# Substitutions in an antibody Fv against a Pseudomonas DUF7693 protein

The starting design was an antibody Fv modelled against a DUF7693 domain-containing protein from Pseudomonas, with its VH loops resting on a patch of strands and an adjoining loop. All structures here, and every gain, loss or unchanged result, came from computation rather than measurement.

Target sequence: MSAAPLSSRETCQLFRDIALGIRTLRNLDETPWADALGATMVVGADGWIITLRIHEDGRFHCERCESLDGRVYAFDSSQRYGTDPIELLSTWELARLATLLGEM

Starting design: VH: QITLKESGPTLVKPTQTLTLTCTVSGFSLTSYSVHWIRQPPGKALEWLGVIKLSGRKKYNAAFMSRLTITKDNSKNQVVLTMNNMDPVDTATYYCAREDNVVGGLDYWGQGTLVTVSS VL: DIQMTQSPSSLSASVGDRVTITCKASQDVKNKLAWYQQKPGKAPKLLIYDATKLQTGVPDRFSGSGYGTDFTFTISSLQPEDIATYFCQQSKGSTSTFGQGTKLEIK

Predicted complex (target, then binder):
Amino acid sequence: MSAAPLSSRETCQLFRDIALGIRTLRNLDETPWADALGATMVVGADGWIITLRIHEDGRFHCERCESLDGRVYAFDSSQRYGTDPIELLSTWELARLATLLGEM
Amino acid sequence: QITLKESGPTLVKPTQTLTLTCTVSGFSLTSYSVHWIRQPPGKALEWLGVIKLSGRKKYNAAFMSRLTITKDNSKNQVVLTMNNMDPVDTATYYCAREDNVVGGLDYWGQGTLVTVSS
Amino acid sequence: DIQMTQSPSSLSASVGDRVTITCKASQDVKNKLAWYQQKPGKAPKLLIYDATKLQTGVPDRFSGSGYGTDFTFTISSLQPEDIATYFCQQSKGSTSTFGQGTKLEIK
Repeated sequence: MSAAPLSSRETCQLFRDIALGIRTLRNLDETPWADALGATMVVGADGWIITLRIHEDGRFHCERCESLDGRVYAFDSSQRYGTDPIELLSTWELARLATLLGEM
Repeated sequence: QITLKESGPTLVKPTQTLTLTCTVSGFSLTSYSVHWIRQPPGKALEWLGVIKLSGRKKYNAAFMSRLTITKDNSKNQVVLTMNNMDPVDTATYYCAREDNVVGGLDYWGQGTLVTVSS
Repeated sequence: DIQMTQSPSSLSASVGDRVTITCKASQDVKNKLAWYQQKPGKAPKLLIYDATKLQTGVPDRFSGSGYGTDFTFTISSLQPEDIATYFCQQSKGSTSTFGQGTKLEIK
């Protein structure tokens, strides 16, 4: 039996906590931002494991997020009303998150 | 309980290929990176490489041409392959886990001594 | 590659002494530096990570300081069980590097 999925709203709250400085990002794959353009970046926040898809223009979305208890959010591109957690962030939260990722 | 254990041959002849297996327990290879480190007798630790949780690999440039690290997440195994062994490669070989919260190698295997001689 | 120069290579001190070991990186490694203790015949044990943070279960007589290129490891009051070889490790960038080690002995 698999655990219940991690919701977009729960995943968005993780990103908000990171932007607010409550949780600290760690570059788990040690791929610098410049090398991740057009590819993925794997980061951690307090044991959570986050896979980000980084587009060549620097925009990004959450491809996968795994919580400490093993629940998983996975991006589904077929969803007509997709709830990408990144898109749920405020303008300030997104800008702060992008700055933190760019310093990696 | 978190453990790592190195296994493989303890004696290898010059020019032969070394294959060592690190078997892990108590954690998932999809969530943690595993490193290989060696230590020649009486000498310093020498970092060989890492296989990241994603499967991405990074190697010490000095060994890059003859070193391969692979893993099987379902078997909890990380495999080190090192070609063209030489007596100077005689060392204790360790595998170690990189924690994704703590910034270091928090669990190590006991190590296995590999001797390279005719 | 980032080279780590550790000093001294060996050190002899008395129980109760303050012991200091240094590591110097050839390039900026920020806080991505760890310290390990290795006793004879054993695998290394992580003591300090992120240059200054104490690993769980490690006595507080051990400490680390530094940022960038110059790092210091300190034992505030040497105990007999602290006889070991100590290594620093940088983990910034695409590869990792260990210092040469410092062998610590009791007088």

Residues are numbered sequentially along each chain. CDR-H2 supplied most of the contacts: VH Lys52, Ser54 and Arg56 engaged the target loop from Leu28 to Thr31, while VH Leu53 lay against hydrophobic target Leu28, Val42 and Ile49. From CDR-H3, VH Asn100 also met target Leu28. Like charges faced each other where VH Glu98 approached target Glu30 and VL Lys32 approached target Arg26.

Each trial was made from, and compared with, the best design so far, called the parent.

## Trial 1: VH asparagine 100 to valine and valine 102 to asparagine

In CDR-H3, Asn100 rested against target Leu28, and Val102 grazed target Arg26. The variant came out behind in the prediction. It had no reliable pose, so contacts could not explain the loss.

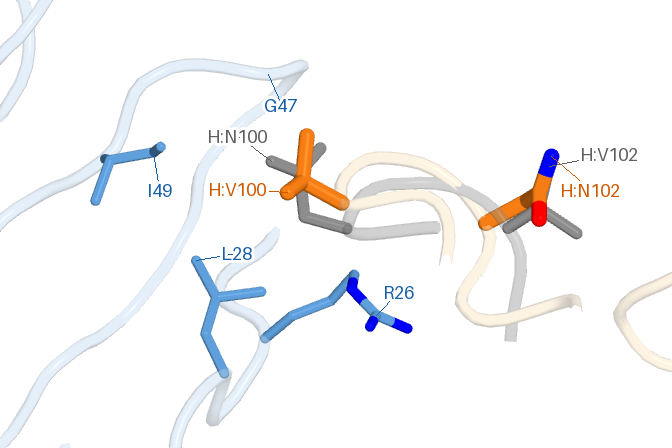
VH asparagine 100 to valine and valine 102 to asparagine near target Arg26 and Leu28, with old side chains gray, new ones orange and target residues blue. These views use one predicted model apiece and draw its polar contacts as dashes; some don't hold up in repeat predictions, and the text doesn't count them.

## Trial 2: VH lysine 52 to asparagine, arginine 56 to lysine and glycine 103 to serine; VL serine 91 to asparagine

VH Lys52 hydrogen-bonded to the target's Leu28 backbone and formed a salt bridge with its Glu30, while VH Arg56 contacted target Asp29 and Thr31. VH Gly103 and VL Ser91 brushed target Arg26 and Glu30, respectively. Binding was predicted to be weaker, and the pose was uncertain. Losing the salt bridge may have contributed, but no substitution was isolated.

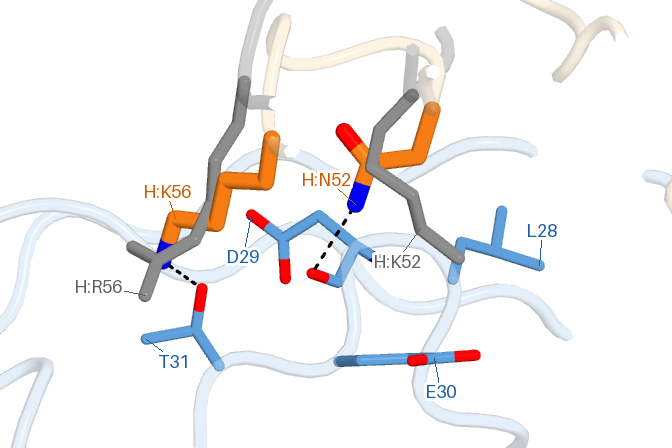
VH lysine 52 to asparagine and arginine 56 to lysine beside target Leu28 through Thr31.

## Trial 3: VH valine 101 to asparagine and glycine 103 to alanine; VL aspartate 50 to phenylalanine and serine 91 to glycine

The old contacts were all faint: VH Val101 with target Arg26, Asp46 and Gly47, VH Gly103 and VL Asp50 with target Arg26, and VL Ser91 with target Glu30. The modelled interface deteriorated. Without a dependable structure, the cause remained open.

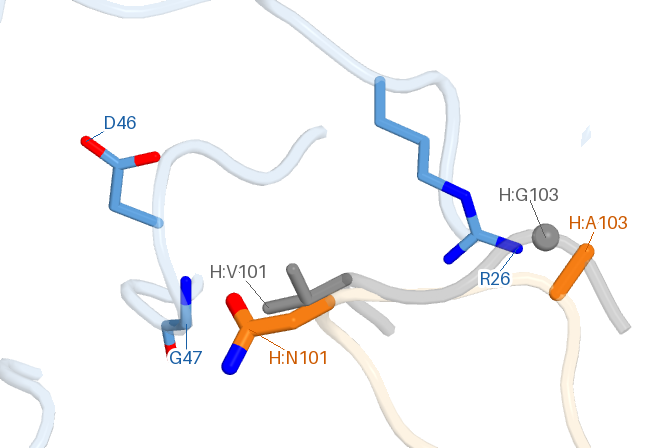
VH valine 101 to asparagine and glycine 103 to alanine near target Arg26, Asp46 and Gly47.

## Trial 4: VH serine 33 to phenylalanine and valine 101 to aspartate

Ser33 in CDR-H1 had no consistent target partner, and Val101 skimmed target Arg26, Asp46 and Gly47. This pair was predicted to bind more weakly and could not be placed with confidence. The new carboxylate may have repelled target Asp46, or the phenyl ring may have crowded the binder's own loops.

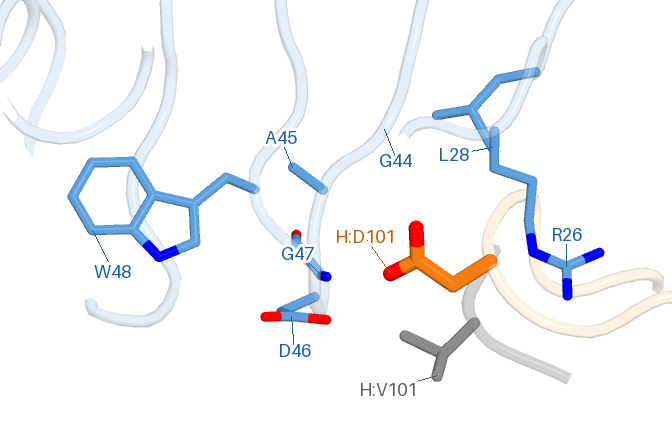
VH valine 101 to aspartate, laid onto the parent's pose, near target Arg26, Asp46 and Gly47.

## Trial 5: VH valine 102 to threonine and glycine 103 to glutamine

Both CDR-H3 residues made only glancing contact with target Arg26. The modelled interface improved greatly, and the variant became the parent.

VH Gln103 lay against target Arg26 and hydrogen-bonded to the target's Asn27 backbone, while VH Thr102 stayed peripheral. Glutamine can carry its amide out to a strand's backbone, a reach that glycine lacks. This probably outweighed the new proximity of VL Lys53 to the like-charged target Arg26, although the two substitutions were not tested separately.

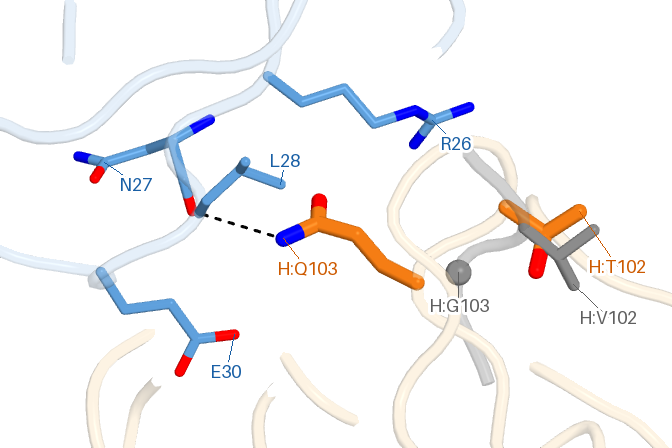
VH glycine 103 to glutamine and valine 102 to threonine beside target Arg26 and Asn27.

## Trial 6: VH lysine 52 to asparagine, lysine 58 to asparagine, threonine 102 to glutamine and glutamine 103 to tryptophan

In the new parent, VH Lys52, Lys58 and Gln103 hydrogen-bonded to the target backbone at Leu28, Glu30 and Asn27, respectively, and VH Thr102 grazed target Arg26. The prediction put the variant behind.

Those backbone bonds disappeared, as did a salt bridge from VL Asp50 to target Arg26. VH Trp103 still leaned on that arginine, VH Asn52 bonded to the target's Asp29 backbone, and salt bridges formed elsewhere, but these apparently did not compensate.

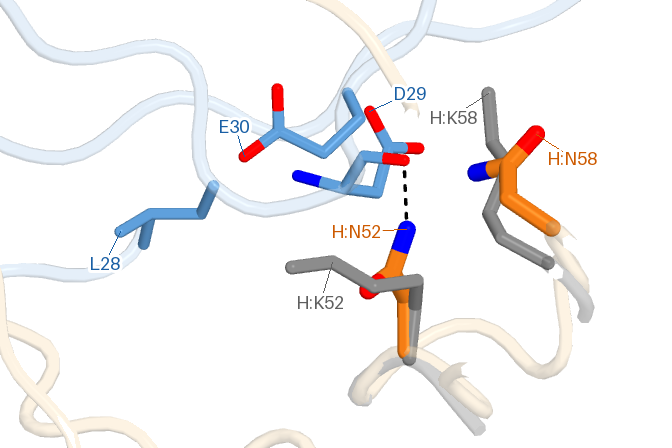
VH lysine 52 to asparagine and lysine 58 to asparagine beside target Leu28, Asp29 and Glu30.

## Trial 7: VH serine 31 to arginine

Ser31 in CDR-H1 scarcely reached target Ile49 and Glu66. The variant was predicted to bind more tightly and was carried forward. VH Arg31 lay along target Ile49 and formed a salt bridge with target Glu66. Arginine likely suited this spot because it offers both a hydrocarbon stem for packing and a positive tip for the neighboring acid.

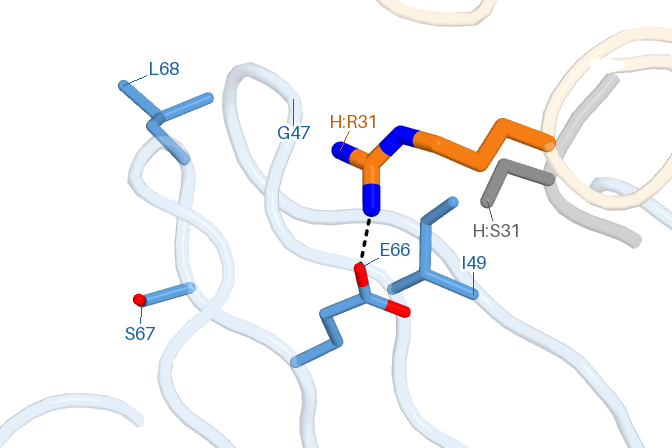
VH serine 31 to arginine near target Gly47, Ile49 and Glu66.

## Trial 8: VH leucine 53 to phenylalanine, arginine 56 to asparagine and threonine 102 to tryptophan; VL aspartate 50 to glutamine

VH Leu53 sat against target Leu28 and Ile49, and VH Arg56 engaged target Asp29 and Thr31. VH Thr102 brushed target Arg26, with which VL Asp50 formed a salt bridge. Predicted binding was far weaker, and no trustworthy pose emerged. Aromatic bulk and removal of the charge pair were both plausible causes.

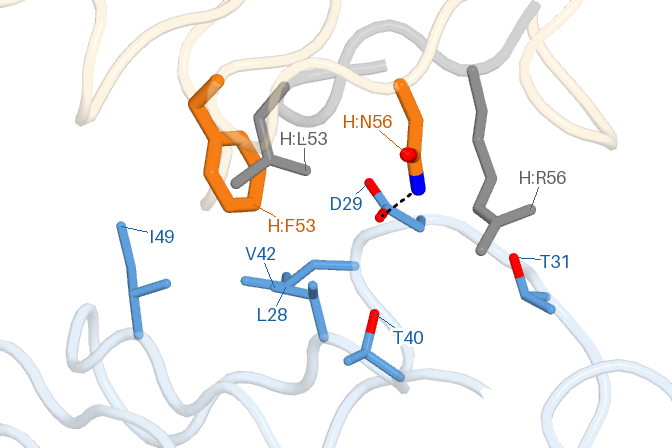
VH leucine 53 to phenylalanine and arginine 56 to asparagine near target Leu28, Asp29, Thr31 and Ile49.

## Trial 9: VH glutamate 98 to leucine and valine 101 to isoleucine

VH Glu98 lay near the like-charged target Glu30. VH Val101 touched target Asp46 and bonded through its own backbone to target Arg26. The modelled interface deteriorated sharply.

VH Ile101 kept those contacts and added target Gly47, while VH Leu98 found no lasting partner. VH Lys52 and Gln103 lost their bonds to target Leu28 and Asn27, and VH Leu53 left target Ile49. The glutamate may have supported the loop's shape despite its apparently unfavorable charge.

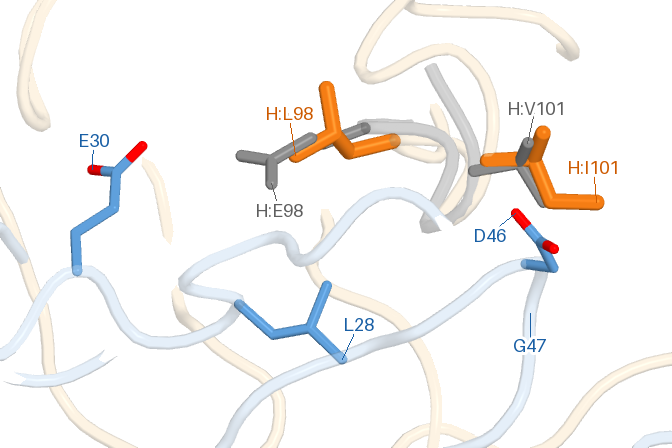
VH valine 101 to isoleucine and glutamate 98 to leucine near target Glu30, Asp46 and Gly47.

## Trial 10: VL lysine 32 to alanine and aspartate 50 to tyrosine

Both residues flanked target Arg26, Lys32 in CDR-L1 as a like charge and Asp50 in CDR-L2 as a salt-bridge partner. The variant came out far behind in the prediction.

VL Ala32 made no stable contact. VL Tyr50 touched and hydrogen-bonded to target Arg26, but VH Gln103 lost its bond to target Asn27. Reduced repulsion and a neutral partner for the arginine seemingly could not make up for the lost salt bridge and backbone bond.

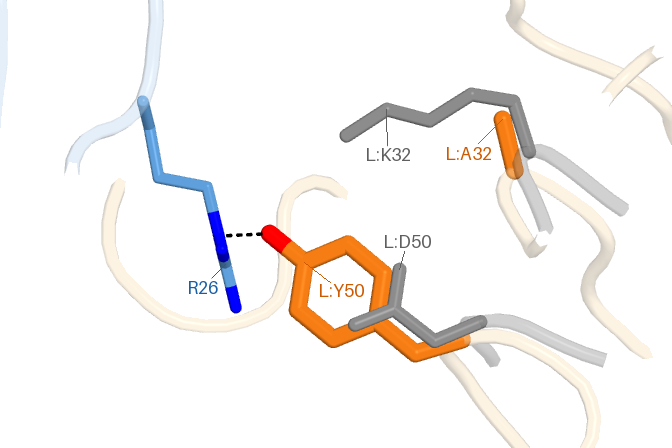
VL aspartate 50 to tyrosine and lysine 32 to alanine around target Arg26.

## Trial 11: VH lysine 52 to arginine, serine 54 to threonine and valine 101 to isoleucine; VL serine 94 to glycine

VH Lys52 spanned target Leu28 to Glu30, VH Ser54 hydrogen-bonded to target Asp29, and VH Val101 met target Arg26 and Asp46. VL Ser94 had no regular contact. This combination was predicted to bind more tightly and became the parent.

VH Arg52 kept the bond to the target's Leu28 backbone, though not the Glu30 salt bridge. VH Thr54 added packing against target Asp29 and Val42, VH Ile101 reached target Gly47, and VL Gly94 grazed target Glu30. The like-charge encounters of VH Glu98 and VL Lys53 also vanished. A closer fit may explain the gain, but no single substitution could be credited.

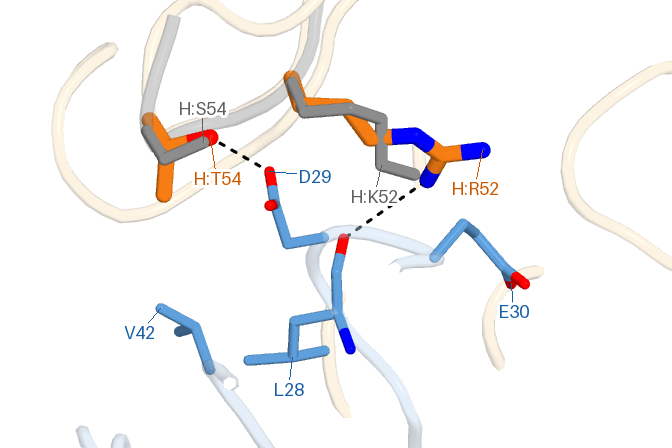
VH lysine 52 to arginine and serine 54 to threonine beside target Leu28, Asp29, Glu30 and Val42.

## Trial 12: VH leucine 53 to arginine, lysine 58 to asparagine, asparagine 100 to tryptophan and glutamine 103 to valine

VH Leu53 and Asn100 both rested on target Leu28, the former also on target Ile49. VH Lys58 skimmed target Glu30, and VH Gln103 held target Arg26 and Asn27. In the prediction the variant fell far behind, with no credible pose. Possible reasons included a charge on the hydrophobic patch, crowding by tryptophan, and a valine side chain unable to hydrogen-bond.

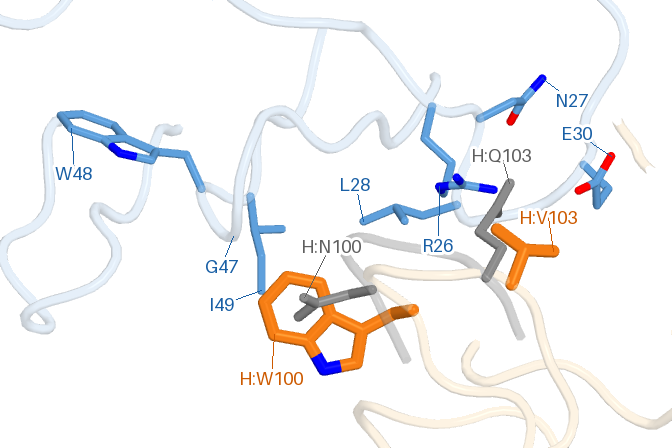
VH asparagine 100 to tryptophan and glutamine 103 to valine near target Arg26, Asn27, Leu28 and Ile49.

## Trial 13: VH arginine 56 to lysine and glutamine 103 to leucine; VL lysine 32 to arginine and aspartate 50 to glycine

VH Arg56 contacted target Asp29 through Thr31. The other residues surrounded target Arg26, with VH Gln103 also bonding to the target's Asn27 backbone. The modelled interface deteriorated.

VH Lys56 and VL Arg32 formed salt bridges with target Asp29 and Glu30, respectively. However, VH Leu103 kept only the packing against target Arg26, and VL Gly50 offered that arginine no partner. The lost polar contacts probably mattered more than the new ones.

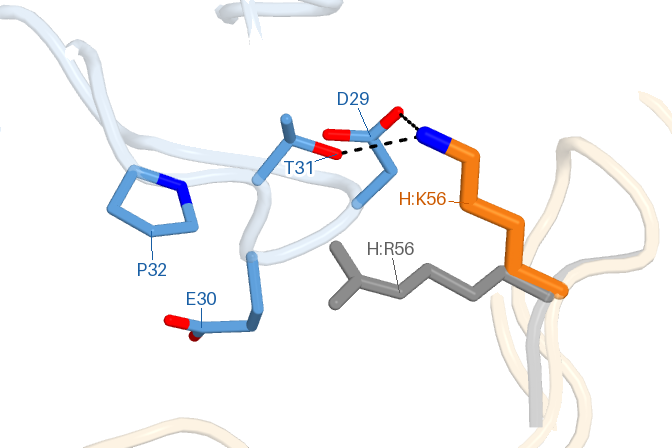
VH arginine 56 to lysine beside target Asp29 through Pro32.

## Trial 14: VH threonine 102 to glutamate

Thr102 had only a fleeting contact with target Arg26. The variant was predicted to bind much more weakly. VH Glu102 formed no salt bridge with the arginine, and VH Gln103 and Thr54 lost their hydrogen bonds to target Asn27 and Asp29. The added charge may have unsettled CDR-H3, which would explain how a residue with so little contact could matter through its neighbor.

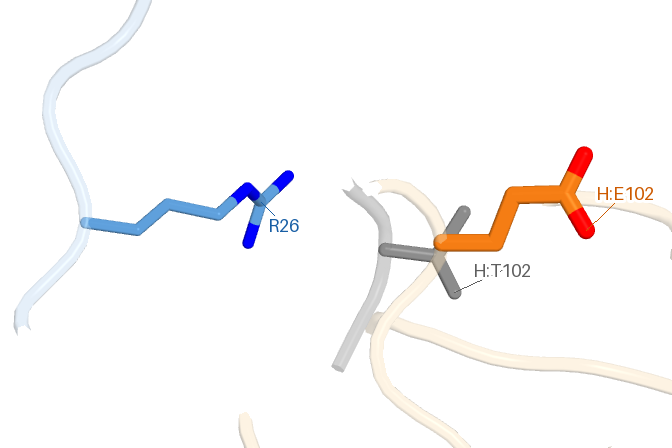
VH threonine 102 to glutamate near target Arg26.

## Trial 15: VH threonine 54 to serine and arginine 56 to lysine; VL lysine 92 to asparagine and glycine 94 to serine

VH Thr54 met target Asp29 and Val42, and VH Arg56 ran along target Asp29 through Thr31. In CDR-L3, Lys92 had no persistent contact and Gly94 brushed target Glu30. The prediction was about level with the parent, which was retained.

VH Ser54 made only faint contact, while VH Lys56 paired with target Asp29 and bonded to target Thr31 and the Thr40 backbone. The VL positions stayed peripheral. The gains and losses may have cancelled, or each may have mattered little.

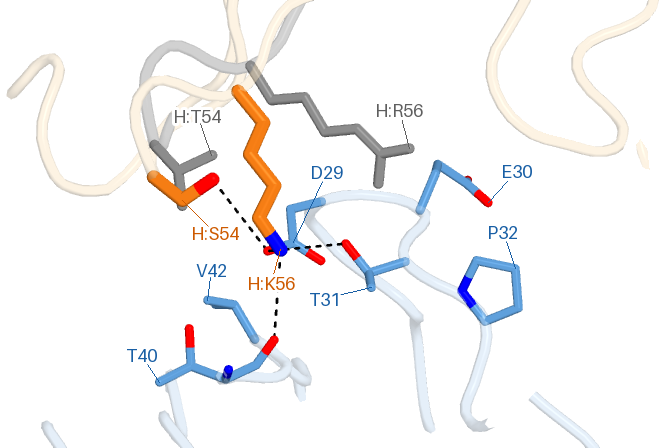
VH arginine 56 to lysine and threonine 54 to serine near target Asp29, Thr31, Thr40 and Val42.

## Trial 16: VH arginine 56 to lysine

Arg56 lay against target Asp29 and hydrogen-bonded to target Thr31 and the Glu30 backbone. Predicted binding was essentially unchanged, so the parent stayed. Lysine traded the backbone bond for a salt bridge with target Asp29, which lost its hydrogen bond to VH Thr54. Either long, positive side chain appeared to suit this acidic loop.

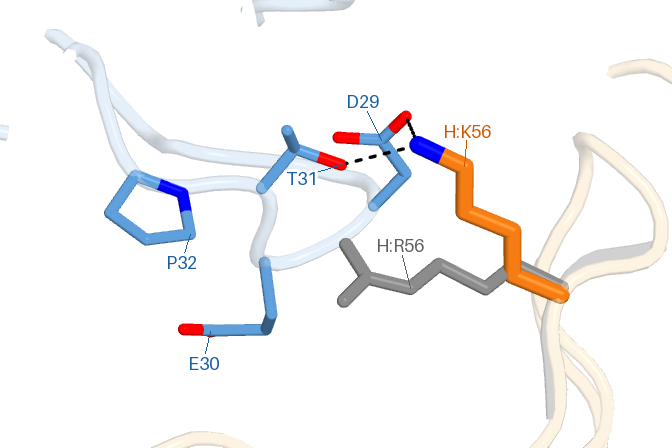
VH arginine 56 to lysine with target Asp29, Glu30 and Thr31.

## The resulting design

The best design was the variant from trial 11, which came out far ahead of the start in the prediction. In VH it carried serine 31 to arginine, lysine 52 to arginine, serine 54 to threonine, valine 101 to isoleucine, valine 102 to threonine and glycine 103 to glutamine. In VL it carried serine 94 to glycine.

Final design: VH: QITLKESGPTLVKPTQTLTLTCTVSGFSLTRYSVHWIRQPPGKALEWLGVIRLTGRKKYNAAFMSRLTITKDNSKNQVVLTMNNMDPVDTATYYCAREDNITQGLDYWGQGTLVTVSS VL: DIQMTQSPSSLSASVGDRVTITCKASQDVKNKLAWYQQKPGKAPKLLIYDATKLQTGVPDRFSGSGYGTDFTFTISSLQPEDIATYFCQQSKGGTSTFGQGTKLEIK

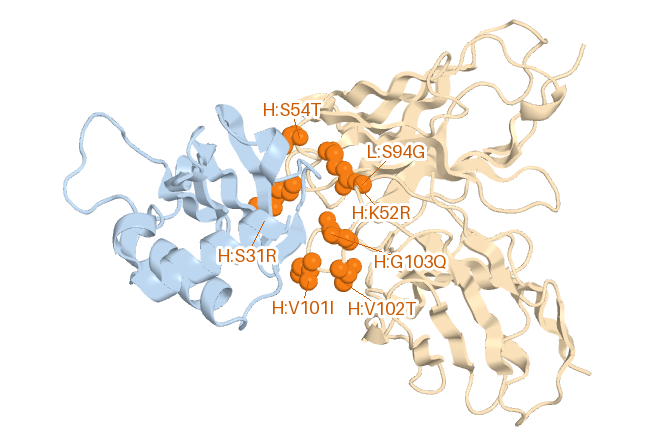
The final complex, with the target pale blue, the binder pale orange and side chains that differ from the start as orange spheres.

## What this target wants from a binder

Around target Arg26, the predictions favored aspartate at VL 50 for a salt bridge and glutamine at VH 103 for a bond to the target's Asn27 backbone. Every variant modelled as losing that bond fell behind its parent. The clearest single gain came from arginine at VH 31, spanning target Ile49 and Glu66.

Along the target's acidic loop, the favored design had arginine at VH 52, a small hydroxyl side chain at VH 54, and a positive residue at VH 56, where arginine and lysine served about equally. VH Leu53 and Asn100 covered target Leu28, and hydrophobic VH Ile101 met target Asp46 and Gly47.

The predictions argued against glutamate in place of threonine at VH 102. With less certainty, since the substitutions came in groups, they also disfavored bulky or charged replacements for VH Leu53, polar residues at VH 101, and removal of VH Glu98, VH Asn100 or VL Asp50. Overall, they favored preserving the network around target Arg26 and Asn27 over adding salt bridges or relieving like charges at its expense.